Edits to a nanobody directed against NapF

The target was the ferredoxin-type protein NapF from Pseudomonadota.

Target sequence: MTSEPDLSRRRWLKGGLAPTRPENTLPWAKDWPSFTDGCTRCGDCQRACPERIIIAGDGGFPVLDFGRGECTFCGRCADACPEPLFAPRQEAPWHQLAEFGPACLAIGGVHCRSCEDSCEPQAIRFRPQLGAVARPELDAERCTGCGACVAGCPAGAIKILSQEQA

Starting nanobody, numbered sequentially rather than by an antibody scheme: QVQLVESGGGLVQAGGSLRLSCAASGFTIRHMPMYWYRQAPGKEREWVAAISGADSTTEYADSVKGRFTISRDNAKNTVYLQMNSLKPEDTAVYYCYVNIRREYWGQGTQVTVSA

The predicted pose of the binder on its target:
């Protein structure tokens, strides 16, 4: 017996009434249900982004694609939105961190420091290992979640993942 | 570690000027919205000025509009608050602030404006 408490909720979400939350929502965006409830899919935030990292995702809702570049936290996407879908800028833009996957060249034993070079906050460092290639480590205190390391990774090994507190 | 260190406070007569500095370390200010707050004795901390990320748009509390200017120097990783036409009501400890994934405050710098 599975302890799935709400199969109807899963079907409802897959039924297309509201798309699944994307991994990377806009900075300062309110929670996904509130955002999709109020978003008119007008595209104003996309046109306002000087880094051109906002794209139309599932259902026409805006999402971030860090393969195109980084977030500079300028707030123009929130300023362009005519709906009350964004938190005040005094709050954190998000709670997301870089994560290194198994495709990472350094984890696979090949020298590589590209993500360290891309990380202006200096949140990524390579810890020396005796007899092995240095591996990337993230300092969560320094990481802004900006996504600059994603496009710069030659192996496509880095994702920016949400870190929600219970 | 993320740190904010304010400097430039002091004693000044009404009508005078001071420039506060906030030196940041452990992150780059280039793209982060940055803020000045102040706290007068016996009062709650209040917002004073803000500068947005890359486009450097500024905003000010009504009580300081026209007298204070926030700016930044990305090469020095430093935010400034130019305070002109100072009044005794501006007497406070001034704090630099950023929120990345949690709040970070500086230790503050005292500004005292004598009549």
């Amino acid at each position: 017996m599975t302890s799935e408490p709400d199969l109807s909720r899963r079907r409802w979400l897959k039924g297309g009434l509201a798309p699944t939350r994307p991994e990377n929502t806009l900075p300062w965006a309110k929670d996904w249900p509130s955002f999709t409830d109020g978003c008119t899919r007008c595209g104003d935030c996309q046109r306002a982004c000087p880094e051109r990292i906002i794209i139309a995702g599932d259902g026409g809702f805006p999402v971030l694609d860090f393969g195109r570049g980084e977030c500079t936290f300028c707030g123009r996407c929130a300023d362009a939105c005519p709906e009350p879908l964004f938190a005040p800028r005094q709050e954190a833009p998000w709670h997301q961190l870089a994560e290194f996957g198994p495709a990472c060249l350094a984890i696979g034993g090949v020298h590589c420091r590209s993500c360290e070079d891309s990380c202006e906050p200096q949140a990524i460092r390579f810890r020396p290992q005796l007899g092995a290639v240095a591996r990337p480590e993230l300092d969560a205190e320094r990481c802004t979640g900006c996504g600059a390391c994603v496009a710069g990774c030659p192996a496509g090994a880095i994702k920016i993942l949400s870190q929600e507190q219970a | 570690q993320v740190q904010l260190v304010e400097s430039g406070g002091g004693l000044v007569q009404a009508g005078g000027s001071l420039r506060l500095s906030c030196a940041a370390s452990g992150f780059t200010i280039r793209h982060m919205p940055m803020y000045w707050y102040r706290q007068a004795p016996g009062k709650e901390r209040e917002w004073v000025a803000a500068i947005s990320g890359a486009d450097s748009t500024t905003e000010y509390a009504d009580s300081v509009k026209g007298r204070f200017t926030i700016s930044r120097d990305n090469a020095k990783n430093t935010v400034y608050l130019q305070m002109n036409s100072l009044k005794p009501e501006d007497t406070a400890v001034y704090y630099c602030y950023v929120n990345i994934r949690r709040e970070y405050w500086g230790q503050g710098t005292q500004v005292t404006v004598s009549a």

All structures were generated by a model, and every effect on binding was predicted from them rather than measured.

The M32L mutant, edited in CDR1, was inferior by the score to the starting design, which served as the parent. The binder's M32 had rested against target F73 and T144, whereas the mutant could not be placed with confidence. Leucine is also hydrophobic, so its branched shape may have suited this spot less well than flexible methionine.

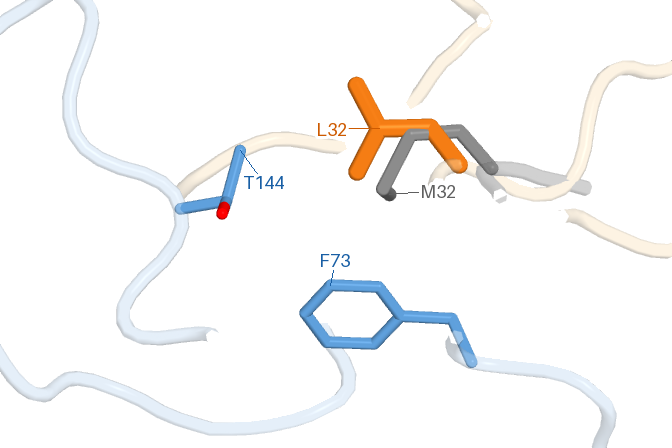
The M32L edit, with the old side chain in gray, the new one in orange and target F73 and T144 in blue. Each close-up shows one of several predicted models, with close polar atoms joined by dashes; the description keeps to bonds found in a majority of the models.

Computed binding went down with H31I, at the adjacent CDR1 position. The histidine had lain against target T72, and no reliable arrangement emerged with isoleucine. A flat ring may fit this target loop better than a branched aliphatic group.

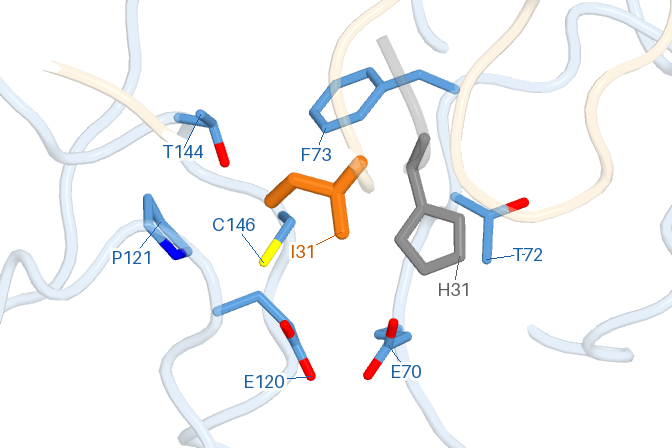
H31I, with target residues including E70, T72, F73 and E120.

Y35R, also in CDR1, gave a predicted loss. The parent's tyrosine had hydrogen-bonded to the backbone of target R89 and Q90 while leaning on Q90. The mutant's placement was uncertain, but a positive charge near target R89 was plausibly unfavorable.

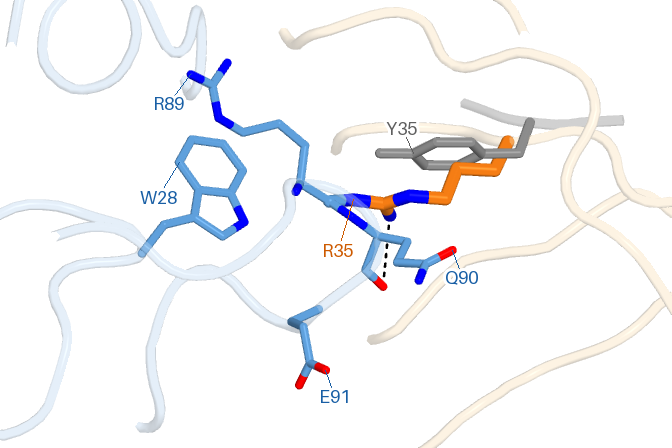
Y35R, with target W28, R89, Q90 and E91.

The CDR1 double mutant T28H/Y35E was inferior by the score. It replaced both a threonine that touched target E120 and the tyrosine that held the backbone of target R89 and Q90. No dependable new contacts were modelled, and the loss could not be assigned to either edit alone.

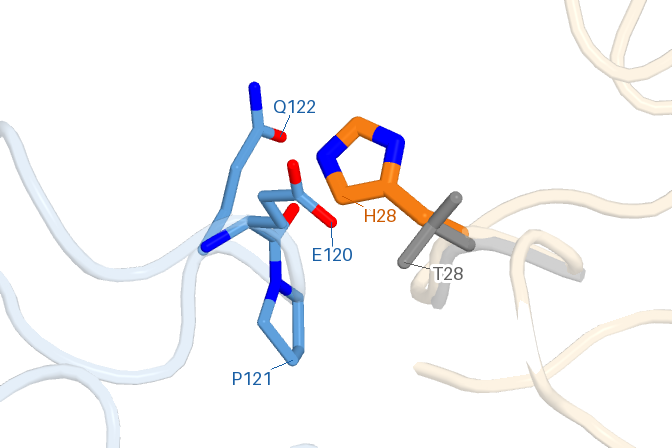
T28H, laid onto the parent's pose, with target E120, P121 and Q122.

In CDR3, Y104N lowered computed binding. The tyrosine had only grazed target E141, yet the mutant had no well-defined pose. So marginal a contact did not explain the result.

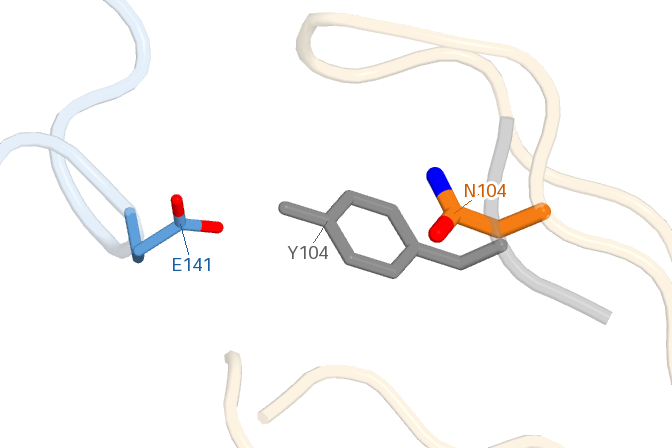
Y104N, with target E141.

H31Y/Y35L produced a predicted loss. It enlarged the ring beside target T72 and removed the hydroxyl available to the backbone of target R89 and Q90. Leucine's side chain cannot form hydrogen bonds, which may have mattered, but the pose was uncertain and the two effects were not separated.

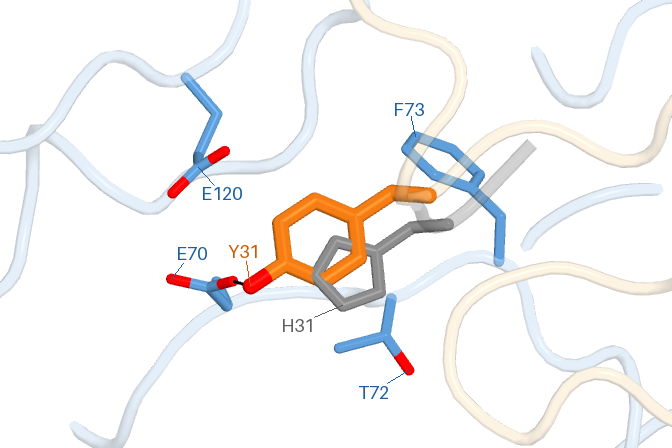
H31Y, with target E70, T72, F73 and E120.

With Y104R, computed binding fell, and the starting design remained the parent. Arginine could in principle pair with target E141, which the tyrosine had brushed, but no trustworthy pose supported such a pairing. The contacts again left the loss unexplained.

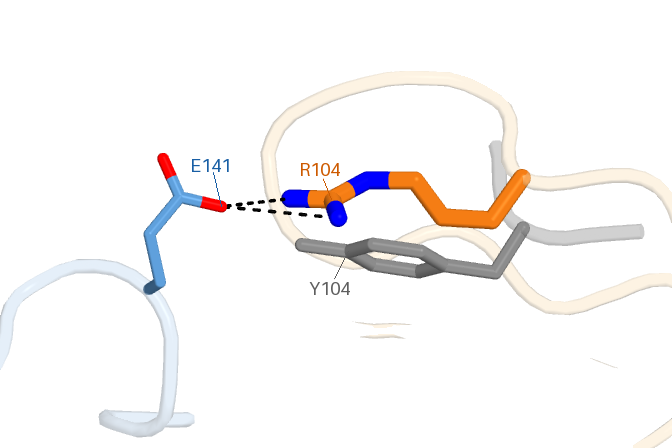
Y104R, with target E141.

S52M, in CDR2, brought a large predicted gain, and this mutant became the parent. The serine had scarcely reached target C74, whereas methionine settled against target R89. The longer, nonpolar side chain probably filled space that serine left open, and the hydrocarbon stem of an arginine is a suitable partner for it.

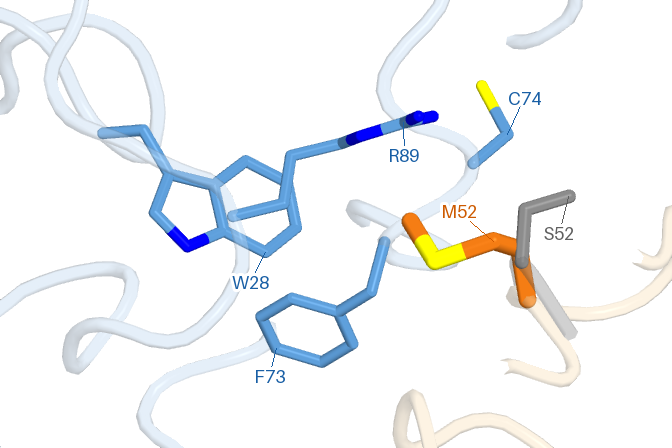
S52M, with target W28, F73, C74 and R89.

Y35S was far inferior to the new parent by the score. The tyrosine had bonded to the backbone of target R89 and rested on Q90, and the mutant could not be positioned reliably. Serine retains a hydroxyl but presumably lacked the reach and surface of the ring.

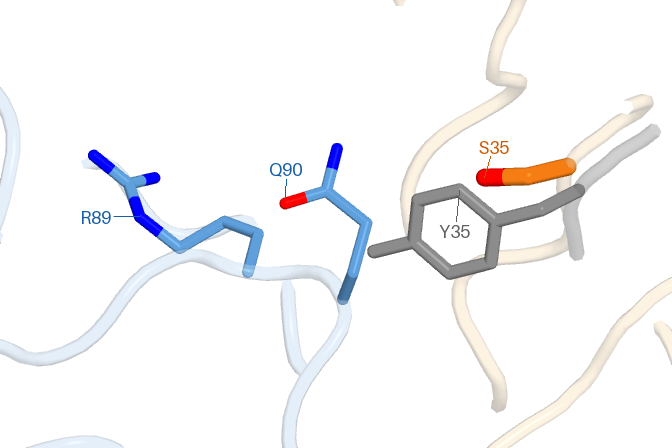
Y35S, with target R89 and Q90.

Computed binding went up with H31Y/D55E, and both edits were carried forward. In CDR1, H31 had hydrogen-bonded to target E120 in this parent, while Y31 lay against target T72. In CDR2, E55 kept the salt bridge that D55 had made with R76, in a target helix. A broader ring or a longer acidic side chain could have helped, but neither was tested alone. The result suggested that Y35L had been the liability in H31Y/Y35L, although the parents differed.

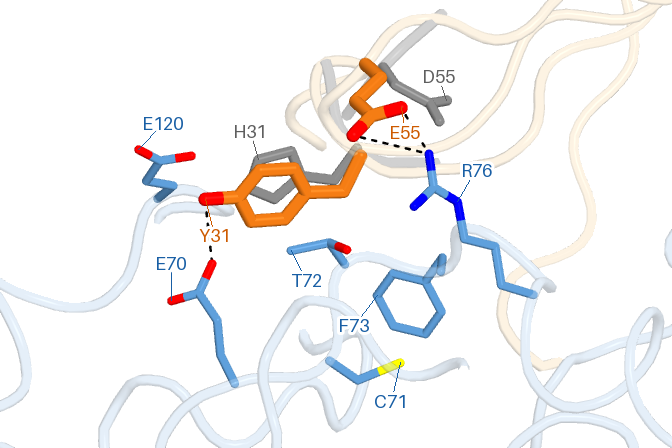
H31Y/D55E, with target residues including T72, R76 and E120.

Y35Q/I100M caused a large predicted loss. The parent's Y35 had contacted target R89 and Q90 and bonded to the R89 backbone, while I100, in CDR3, had sat against target T144. Neither replacement could be located with confidence. Earlier losses at position 35 made Y35Q a plausible cause, leaving the effect of I100M unknown.

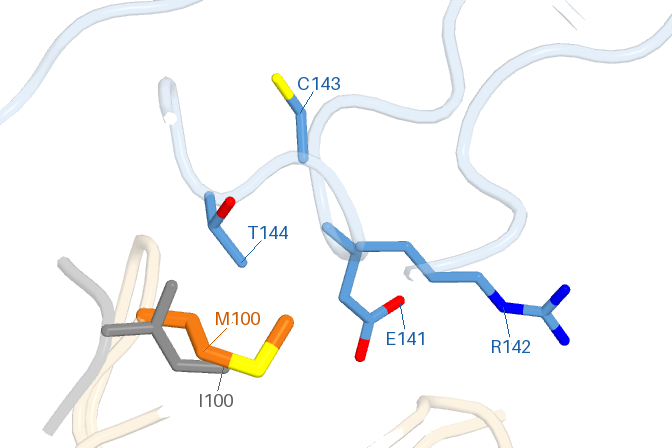
I100M, with target E141, R142, C143 and T144.

Computed binding dropped sharply with Y97K, in CDR3. The tyrosine had pressed against target Q90 and hydrogen-bonded to its backbone, and the mutant yielded no credible pose. A flexible, charged lysine was probably a poor substitute for a ring along this loop.

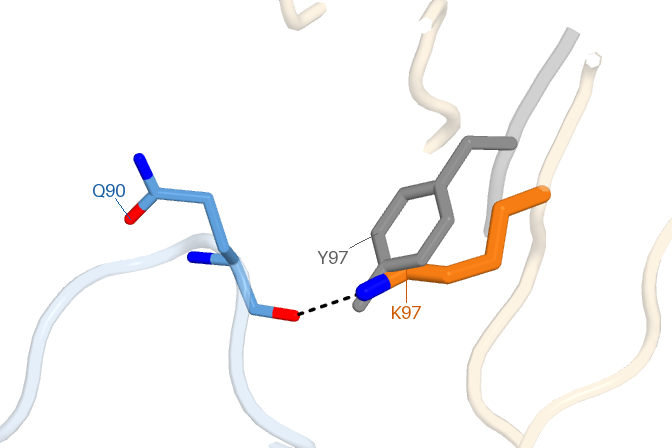
Y97K, with target Q90.

Y35R, now made in the parent carrying H31Y/S52M/D55E, was far inferior by the score. Arginine still lay against target R89 and Q90, but the tyrosine's hydrogen bond to the R89 backbone was gone. Simply occupying the site appeared insufficient.

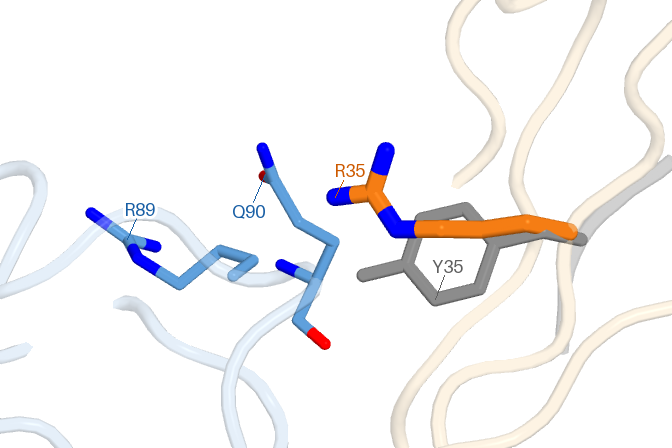
Y35R, with target R89 and Q90.

A large predicted loss followed N99S, in CDR3. The asparagine had bonded to the backbone of target Q90 and touched E91 and A92. The mutant's pose was unresolved, but serine may have been too short to reach the same stretch of loop.

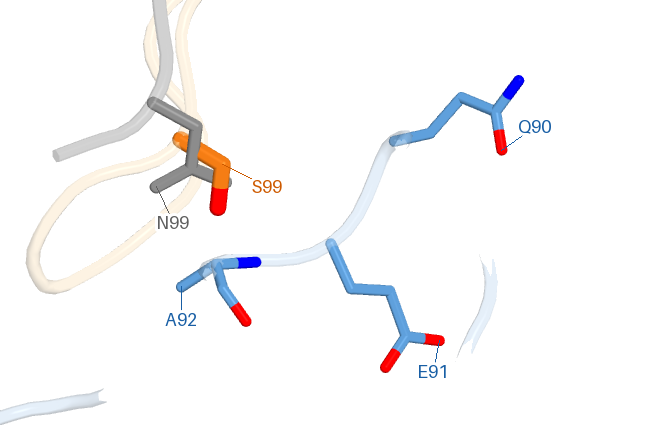
N99S, with target Q90, E91 and A92.

G26Q, in CDR1, was superior by the score and was kept in the parent. Glycine had made only glancing contact with target R142, a helix residue, whereas glutamine lay along it and formed a hydrogen bond. A long, neutral side chain able to accept a bond from arginine likely extended the interface.

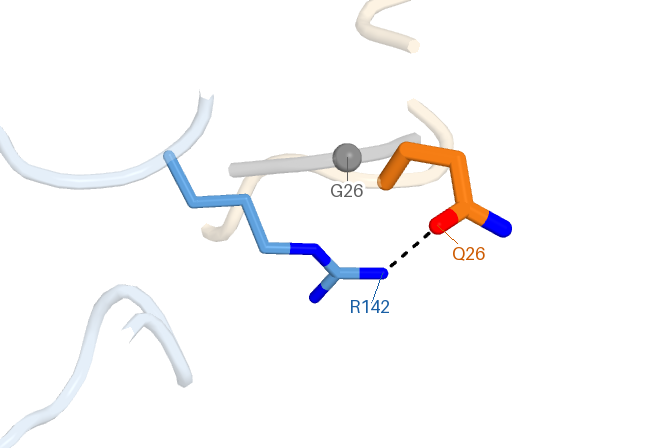
G26Q, with target R142.

In the parent containing Q26, Y35R sent computed binding down. This time arginine preserved the tyrosine's hydrogen bond to the backbone of target R89 and its contact with Q90, and also rested against R89. The contacts alone therefore did not explain the loss, which may have reflected the missing aromatic ring or repulsion between the arginines.

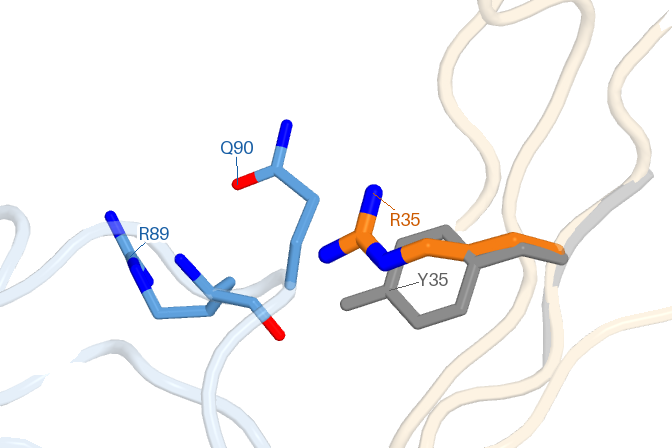
Y35R, with target R89 and Q90.

T28I/Y97F left computed binding about level, and the parent was retained. T28 had bonded to the backbone of target E120 and touched E120 and P121, while I28 contacted target P121 and Q122. F97 stayed against target Q90 but lost the tyrosine's backbone hydrogen bond. These bonds may have been dispensable when packing was maintained, although opposing effects of the edits could also have cancelled.

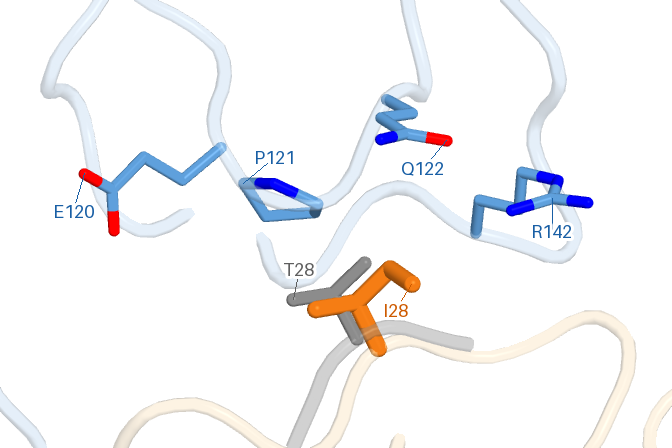
T28I, with target E120, P121, Q122 and R142.

The best design overall carried G26Q/H31Y/S52M/D55E. It was far superior to the starting nanobody by the score, and its interface was predicted with confidence.

Final sequence: QVQLVESGGGLVQAGGSLRLSCAASQFTIRYMPMYWYRQAPGKEREWVAAIMGAESTTEYADSVKGRFTISRDNAKNTVYLQMNSLKPEDTAVYYCYVNIRREYWGQGTQVTVSA

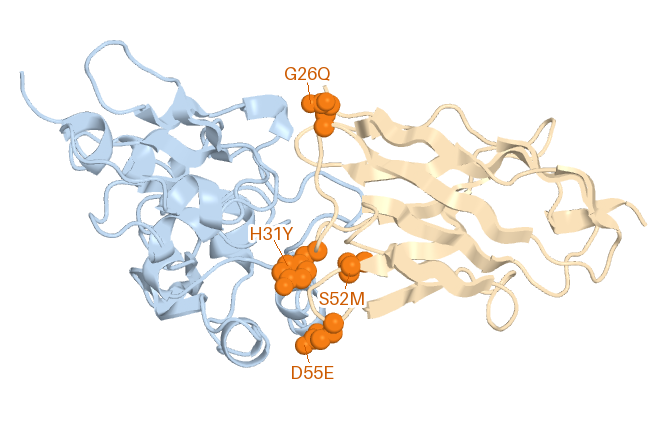
The whole final complex, with the target in pale blue, the binder in pale orange and the G26Q/H31Y/S52M/D55E side chains as orange spheres.

Taken together, the predictions favored a binder that gripped the target loop running from R89 to H95 through packing and hydrogen bonds to its backbone. On the binder, this meant tyrosine at 35, asparagine at 99 and an aromatic ring at 97, whose hydroxyl appeared less important. Binder R101 continued the interface to target H95, L97 and A140, though it was never edited. Nonpolar contact came from methionine at 32 against target F73 and T144, isoleucine at 100 against target T144, and methionine at 52, the source of the largest predicted gain, which met target C74 and R89 in the final model.

Elsewhere, the predictions favored glutamine at binder position 26 facing target R142 and, as a pair, tyrosine at 31 on target T72 and glutamate at 55 opposite target R76. They argued against branched aliphatic replacements at binder positions 31 and 32, lysine at 97, serine at 99, and asparagine or arginine in place of Y104, which hydrogen-bonded to target E141 in the final model. Most consistently, they disfavored replacing binder Y35, since every mutant that did so showed a predicted loss.